Tuning a minibinder against the delta subunit of F420-reducing hydrogenase

On the delta subunit of F420-reducing hydrogenase from Euryarchaeota, two greasy patches flank a more polar strip. One is built from loops, the other lies along a helix, and a 79-residue minibinder covers both with its second and third helices. Nothing here was measured: the structures and binding effects are computational predictions.

The target sequence: MEYLIKETLILGCGNPLFGDDGFGPEFVRKLKDEKIEDKFNNLAVIDCGSGISPFLNLINSSRHKIKNLFIIDCGDFKGKLGEVLVLDGKEIASEDFIKSSHSMNVPYEINRFSSNIKLVLVQGNVDPNVMGLEMNEEVRNAMAKVQNIITGFMEESQ

The starting binder: MLSEEIRKLLDELEEEQEKYLKKDIPESLKKFIERNMSSNKMIRERLKKDPSEKELEKFLRYLQVFKEILEDLIKDEKK

Each mutant is made from, and compared with, the best design so far, called the parent.

The first mutant is Lys54Arg/Phe59Ala/Asp72Trp. In the parent, Lys54 forms a salt bridge with target Glu134, Phe59 nestles against target Leu17, Met131 and Leu133, and Asp72 grazes target Met1. Predicted affinity declines. Arg54 keeps the bridge, though near target Arg140, and Trp72 reaches target Tyr3, Phe55 and Leu58, but Ala59 only brushes target Leu17. Losing the phenyl ring plausibly outweighs the gains, although the three mutations cannot be separated.

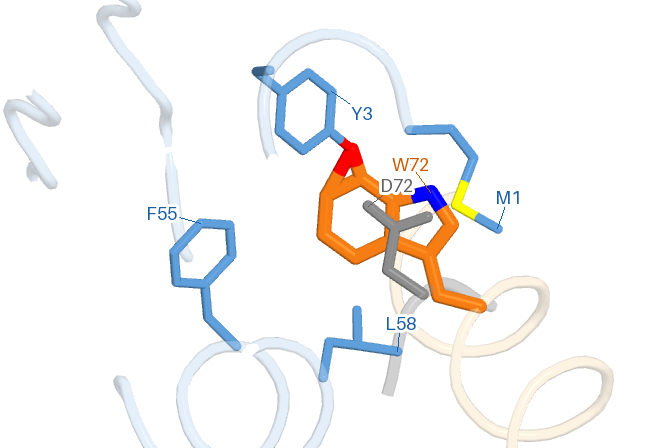
Asp72Trp by target Met1, Tyr3, Phe55 and Leu58, with the parent laid onto the mutant's pose, the old side chain gray, the new one orange and target residues blue. Only one of the repeated predictions is pictured each time, with dashes for its possible hydrogen bonds; the description keeps to bonds found in a majority of the models.

Leu73Tyr replaces a leucine resting on Pro54 and Phe55 in the target's helical patch. The model predicts impaired binding. Tyr73 lies against target Leu58 instead, and binder Ile69 also loses target Phe55. The larger, more polar ring probably fits this patch poorly.

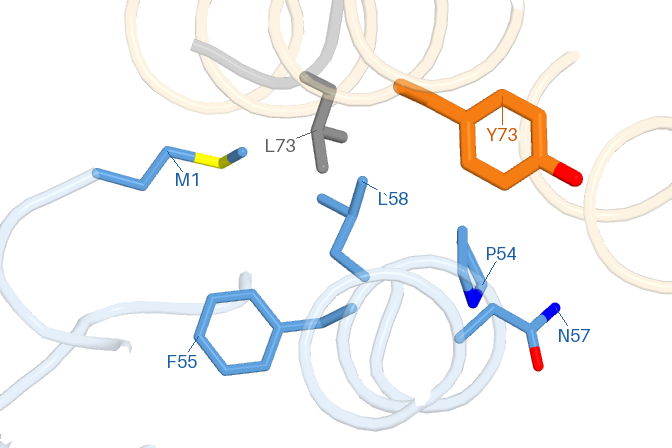
Leu73Tyr beside target Pro54, Phe55 and Leu58.

Arg35Thr shortens a second-helix residue that hydrogen bonds to the backbone of target Ser50. When it is introduced, predicted binding is essentially unchanged, and the parent stays. Thr35 hardly reaches that serine, suggesting that the bond is worth little, perhaps because water can replace it.

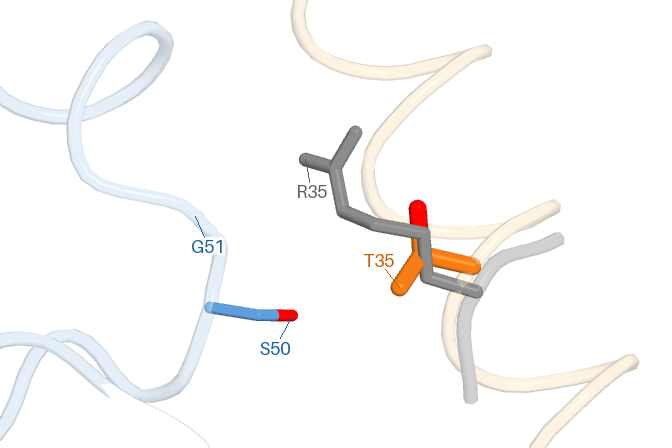
Arg35Thr beside target Ser50 and Gly51.

Met42Arg/Ile43Lys/Lys79Leu alters a methionine lying on target Phe18 and Met131, an isoleucine on target Leu17, and a terminal lysine that skims target Met1. Predicted affinity falls sharply. The mutant cannot be placed reliably on the target, so its contacts are unknown. Pushing two positive charges into the greasy loop patch is the likely cause, since burying a charge means stripping away its water.

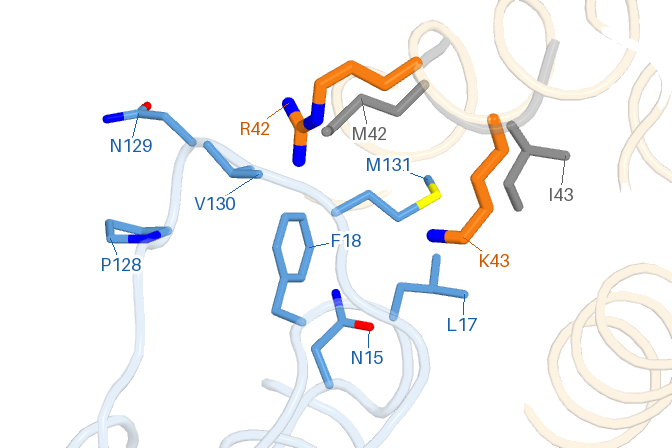
Met42Arg/Ile43Lys laid onto the parent's pose, near target Leu17, Phe18 and Met131.

Ser39Ile swaps out a serine that hydrogen bonds to target Asn15. Modelled binding is unaltered. Ile39 leans on target Phe18, while the serine's bond disappears, as does that of binder Arg35. New nonpolar contact seems roughly to repay the polar losses.

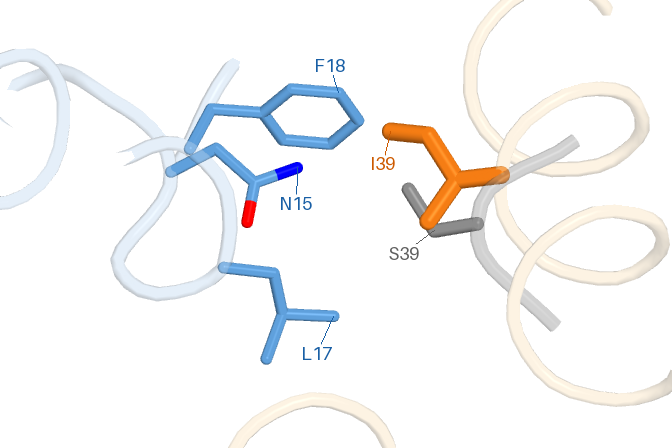
Ser39Ile among target Asn15, Leu17 and Phe18.

Val65Ala trims a third-helix residue that only just reaches target Asp47. With this mutation in the parent, computed binding stays about the same. Alanine makes similarly faint contact, so there was probably little to lose.

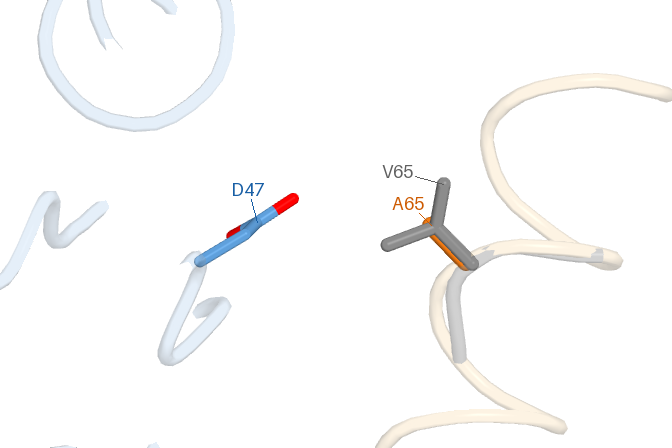
Val65Ala opposite target Asp47.

Ile43His changes the isoleucine that sits against target Leu17. Expected affinity drops far below the parent's. His43 still touches that leucine and adds target Met131, but binder Phe59 loses that methionine, and binder Arg35 and Ser39 lose their hydrogen bonds. A polar ring appears to be a poor substitute for a branched hydrocarbon here, consistent with the earlier mutant that placed lysine at this position.

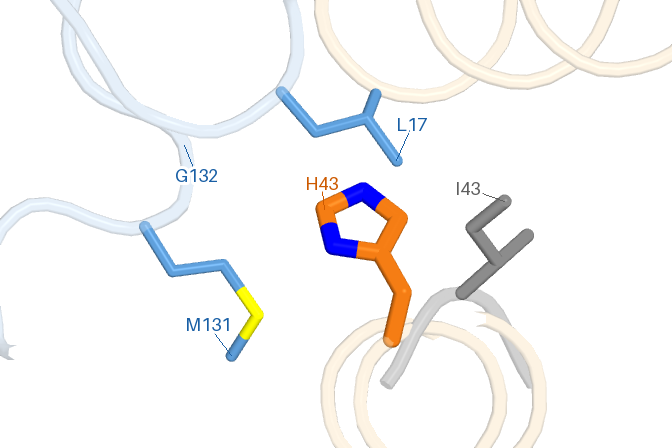
Ile43His with target Leu17, Met131 and Gly132.

Ser28Asp replaces a second-helix serine that touches target Ser53 and Pro54 and hydrogen bonds to target Asn57. The model predicts improved binding, and this mutant becomes the parent. Asp28 keeps the same partners, and its carboxylate may be a stronger hydrogen bond acceptor. Gains elsewhere could also help: binder Arg61 pairs with target Glu26, binder Val65 settles on target Asp47, and binder Asp72 bonds to target Tyr3.

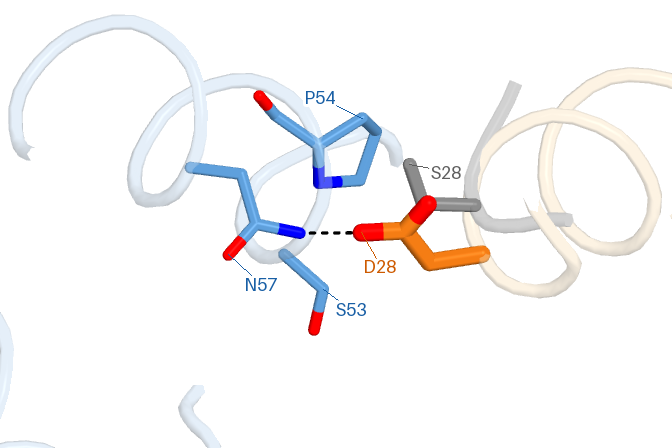
Ser28Asp beside target Ser53, Pro54 and Asn57.

Met42His exchanges the methionine covering target Phe18 and Met131. Added to the new parent, it leaves predicted binding essentially unchanged and is not kept. Histidine covers the same residues. Position 42 may be more open to water than its neighbor 43, and so more tolerant of a polar ring.

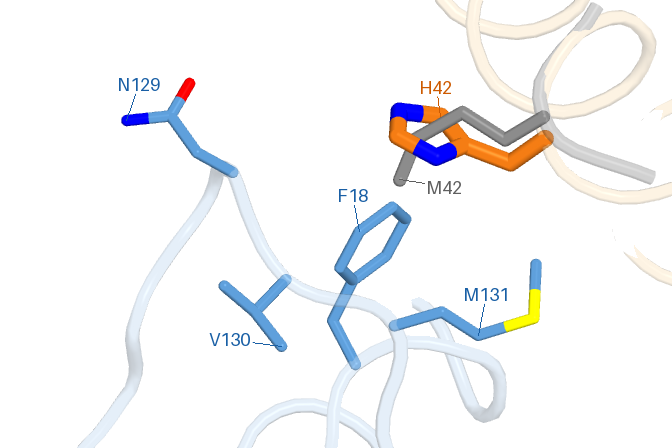
Met42His near target Phe18, Asn129, Val130 and Met131.

Lys54Arg/Val65Asn/Asp76His spans the third helix. In this parent, Lys54 has no lasting target contact, Val65 rests on target Asp47, and Asp76 lies against target Met1 and Leu58. Predicted affinity improves, and all three mutations join Ser28Asp in the parent. Arg54 forms a salt bridge with target Glu134, Asn65 hydrogen bonds to the side chain and backbone of target Asp47, and His76 keeps target Leu58 while bonding to target Ser61. Better matching of polar groups is a reasonable explanation, but no one mutation can take the credit.

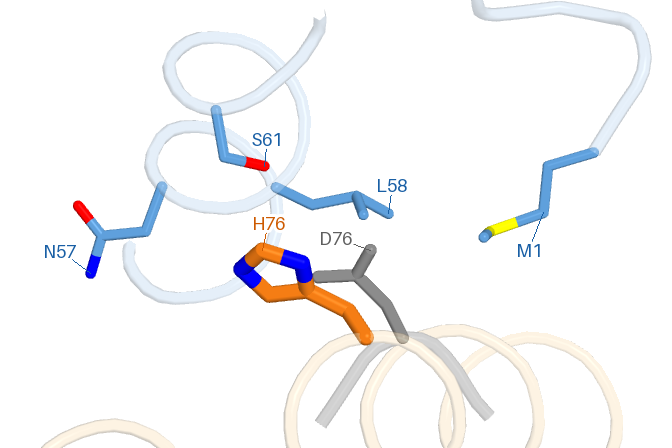
Asp76His with target Met1, Asn57, Leu58 and Ser61.

Lys58Ala removes a lysine that bonds to the backbone of target Leu133 and pairs with target Glu134. Modelled binding is impaired. Ala58 merely grazes target Leu17 and Leu133. The lysine's reach and positive charge probably help secure this target loop, and a methyl group offers neither.

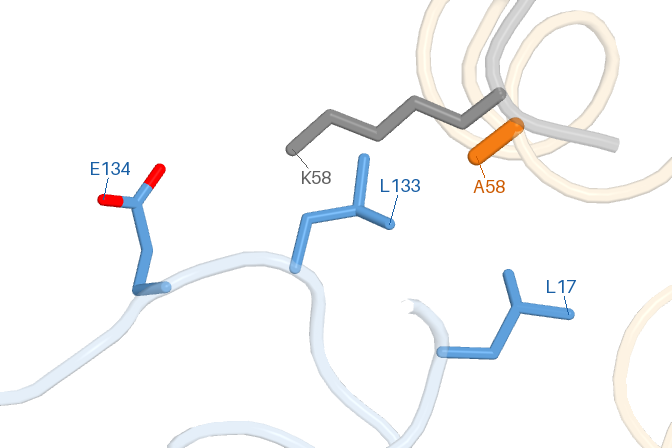
Lys58Ala near target Leu17, Leu133 and Glu134.

Pro51Ala lies in the loop between the binder's second and third helices, where proline makes no sustained target contact. When it is introduced, predicted binding weakens. Alanine makes none either, but the interface shifts, with binder Lys58 losing its salt bridge and binder Phe32 gaining target Pro54, among other changes. Proline's rigidity may help position the helices, though the contacts do not establish this.

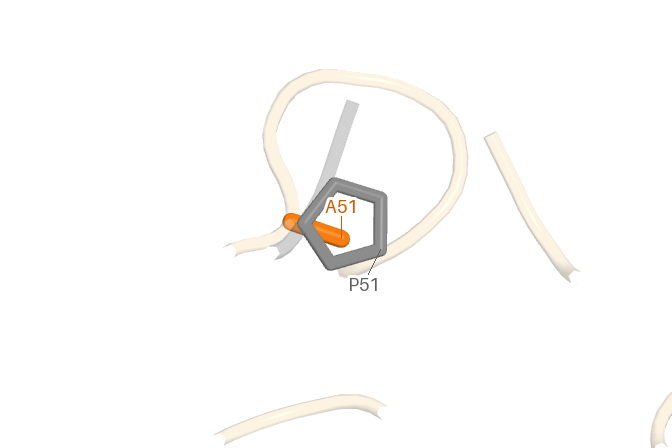
Pro51Ala, with no target residue close enough to draw.

Arg7Glu reverses a charge on the binder's first helix, away from the interface. Computed affinity declines. Glu7 also stays clear of the target, yet binder Arg35, Ser39 and Lys58 lose polar contacts. Nothing at the mutated site explains the result directly.

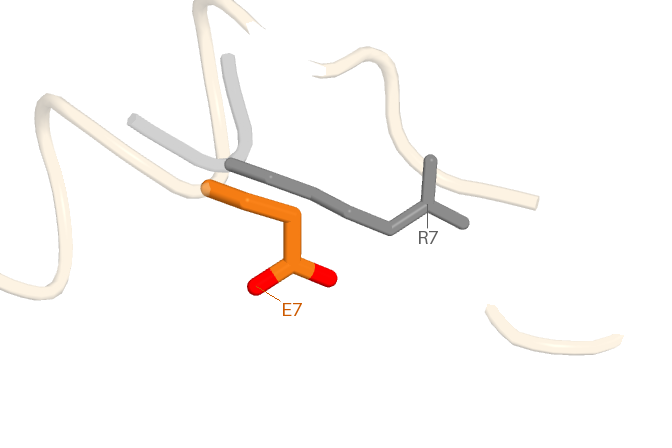
Arg7Glu, with no target residue near enough to show.

Lys30Arg/Met42His/Leu73Phe changes a lysine with no regular target partner, the methionine on target Phe18 and Met131, and the leucine now touching target Pro54 and Leu58. The model predicts poorer binding. Arg30 finds no partner, His42 preserves its contacts, and Phe73 adds target Phe55, while binder Asp28 loses its hold on target Ser53. The ring at 73 is the leading suspect, since tyrosine there was unfavorable and Met42His alone was neutral, but this mutant does not isolate it.

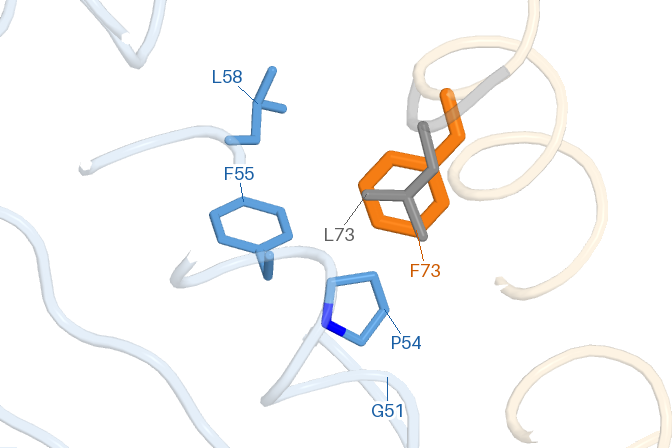
Leu73Phe among target Gly51, Pro54, Phe55 and Leu58.

Ser38His enlarges a second-helix residue that has no consistent contact with the target. With it in place, expected binding is much the same, so the parent stands. His38 hydrogen bonds to the backbone of target Pro128. A bond at the rim may gain little over the bonds both groups would make with water.

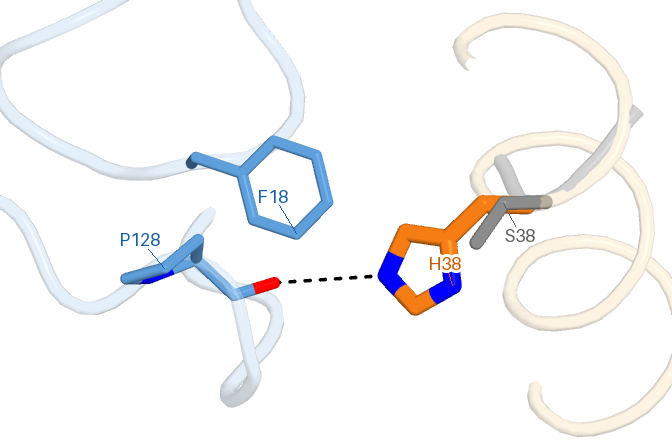
Ser38His beside target Phe18 and Pro128.

Arg46Asp/Asn65His/Leu73Ser replaces an arginine lying along target Met131, the asparagine bonded to target Asp47, and the leucine on target Pro54 and Leu58. Predicted affinity declines steeply. Asp46 and His65 retain their predecessors' contacts, but Ser73 scarcely meets target Pro54, and binder Asp28 slips off that proline. Lost hydrophobic cover at 73 is a likely contributor, though the charge reversal at 46 and the ring at 65 may also matter.

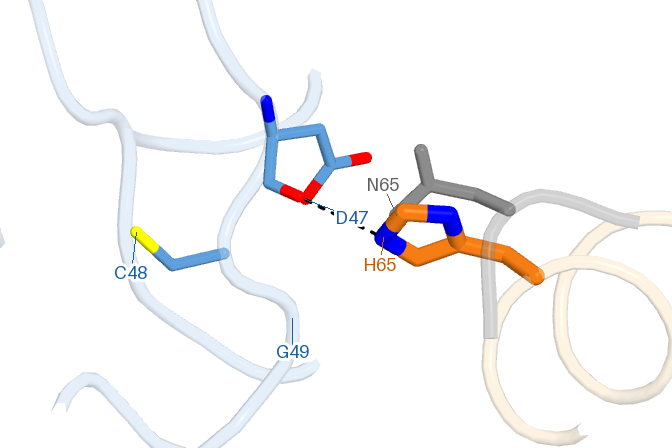
Asn65His with target Asp47, Cys48 and Gly49.

Arg54Tyr substitutes the arginine paired with target Glu134. The model shows binding essentially unaltered, and arginine stays. Tyr54 rests against the same glutamate and hydrogen bonds to it, while binder Lys58 moves its salt bridge to target Glu26. These replacements apparently make up for the lost pairings.

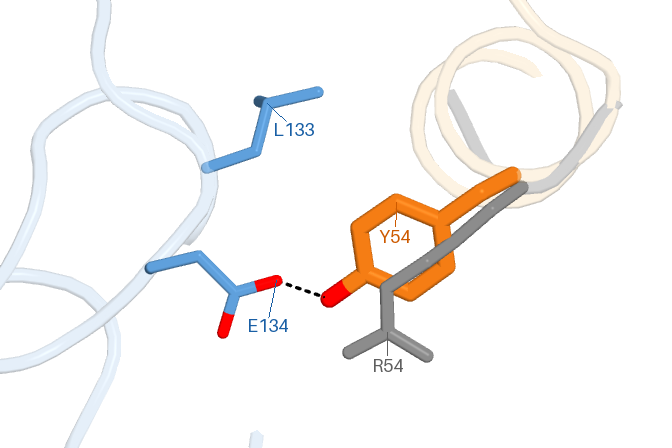
Arg54Tyr beside target Leu133 and Glu134.

Asp28Val/Ser39Leu/Arg61Tyr alters the aspartate bonded to target Ser53 and Asn57, the serine bonded to target Asn15, and an arginine lying against the like-charged target Arg29. When these enter the parent, predicted binding is greatly weakened. Val28 keeps only target Pro54, Leu39 meets target Leu17 and Phe18, and Tyr61 stays on target Arg29 while bonding to target Asp47. Given the earlier benefit of aspartate at 28, losing its hydrogen bonds probably hurts, although the other mutations may share the cost.

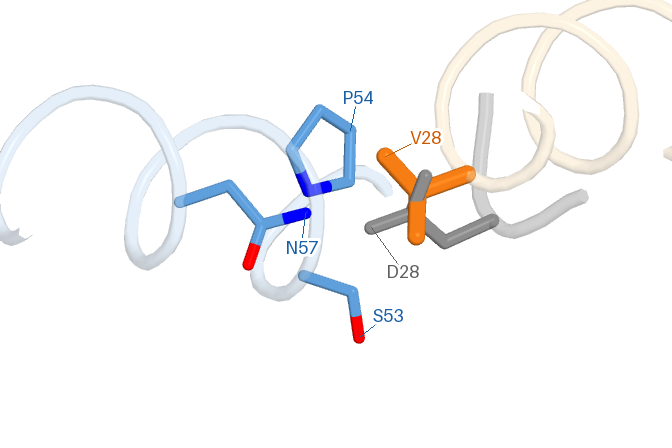
Asp28Val beside target Ser53, Pro54 and Asn57.

Met42His now returns alone in the current parent, where methionine still contacts target Phe18 and Met131. Predicted affinity shows no real departure from the parent's, and methionine stays. Histidine again holds both partners, suggesting that its ring can supply comparable packing.

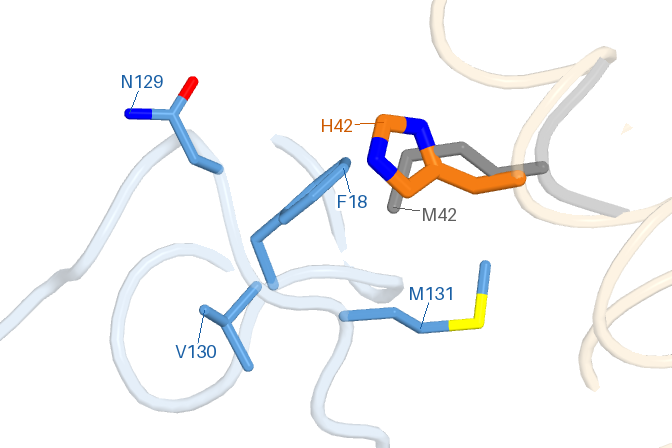
Met42His with target Phe18, Asn129, Val130 and Met131.

The best design overall is Ser28Asp/Lys54Arg/Val65Asn/Asp76His, which has a confidently modelled interface and is predicted to bind better than the starting binder.

Its sequence: MLSEEIRKLLDELEEEQEKYLKKDIPEDLKKFIERNMSSNKMIRERLKKDPSERELEKFLRYLQNFKEILEDLIKHEKK

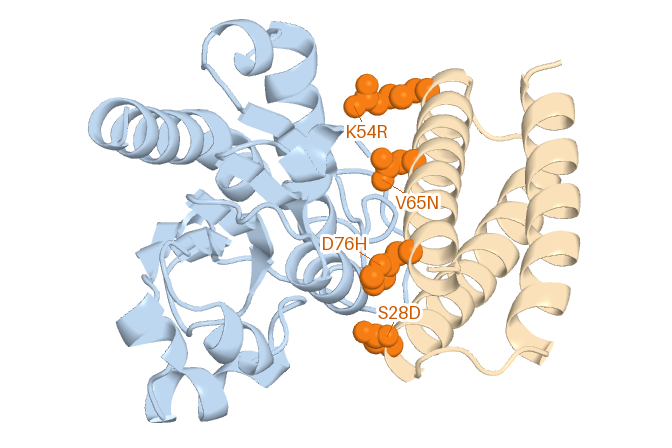
The final complex, with the target pale blue, the binder pale orange and the side chains of Ser28Asp/Lys54Arg/Val65Asn/Asp76His as orange spheres.

The predictions favor a binder that meets both greasy patches with well-fitted nonpolar side chains. Binder Ile43, and probably Phe59, carry the loop patch around target Leu17, while binder Leu73 suits the helical patch around target Pro54 and Leu58. Around these, they favor aspartate at binder position 28 facing target Ser53 and Asn57, and lysine at 58 reaching target Leu133 and Glu134. Binder Arg54, Asn65 and His76 are favored as a group, offering polar partners to target Glu134, Asp47 and Ser61. Binder positions 35, 38, 39, 42 and 54 tolerate the single substitutions tried.

They argue against polar or charged residues at binder position 43, aromatic rings and probably small polar residues at 73, and trimming Lys58 to alanine. They also favor keeping binder Pro51 and Arg7, although neither has a steady target contact. On this surface, an added contact tends to be a poor bargain when it disturbs the packing and hydrogen bonds already in place.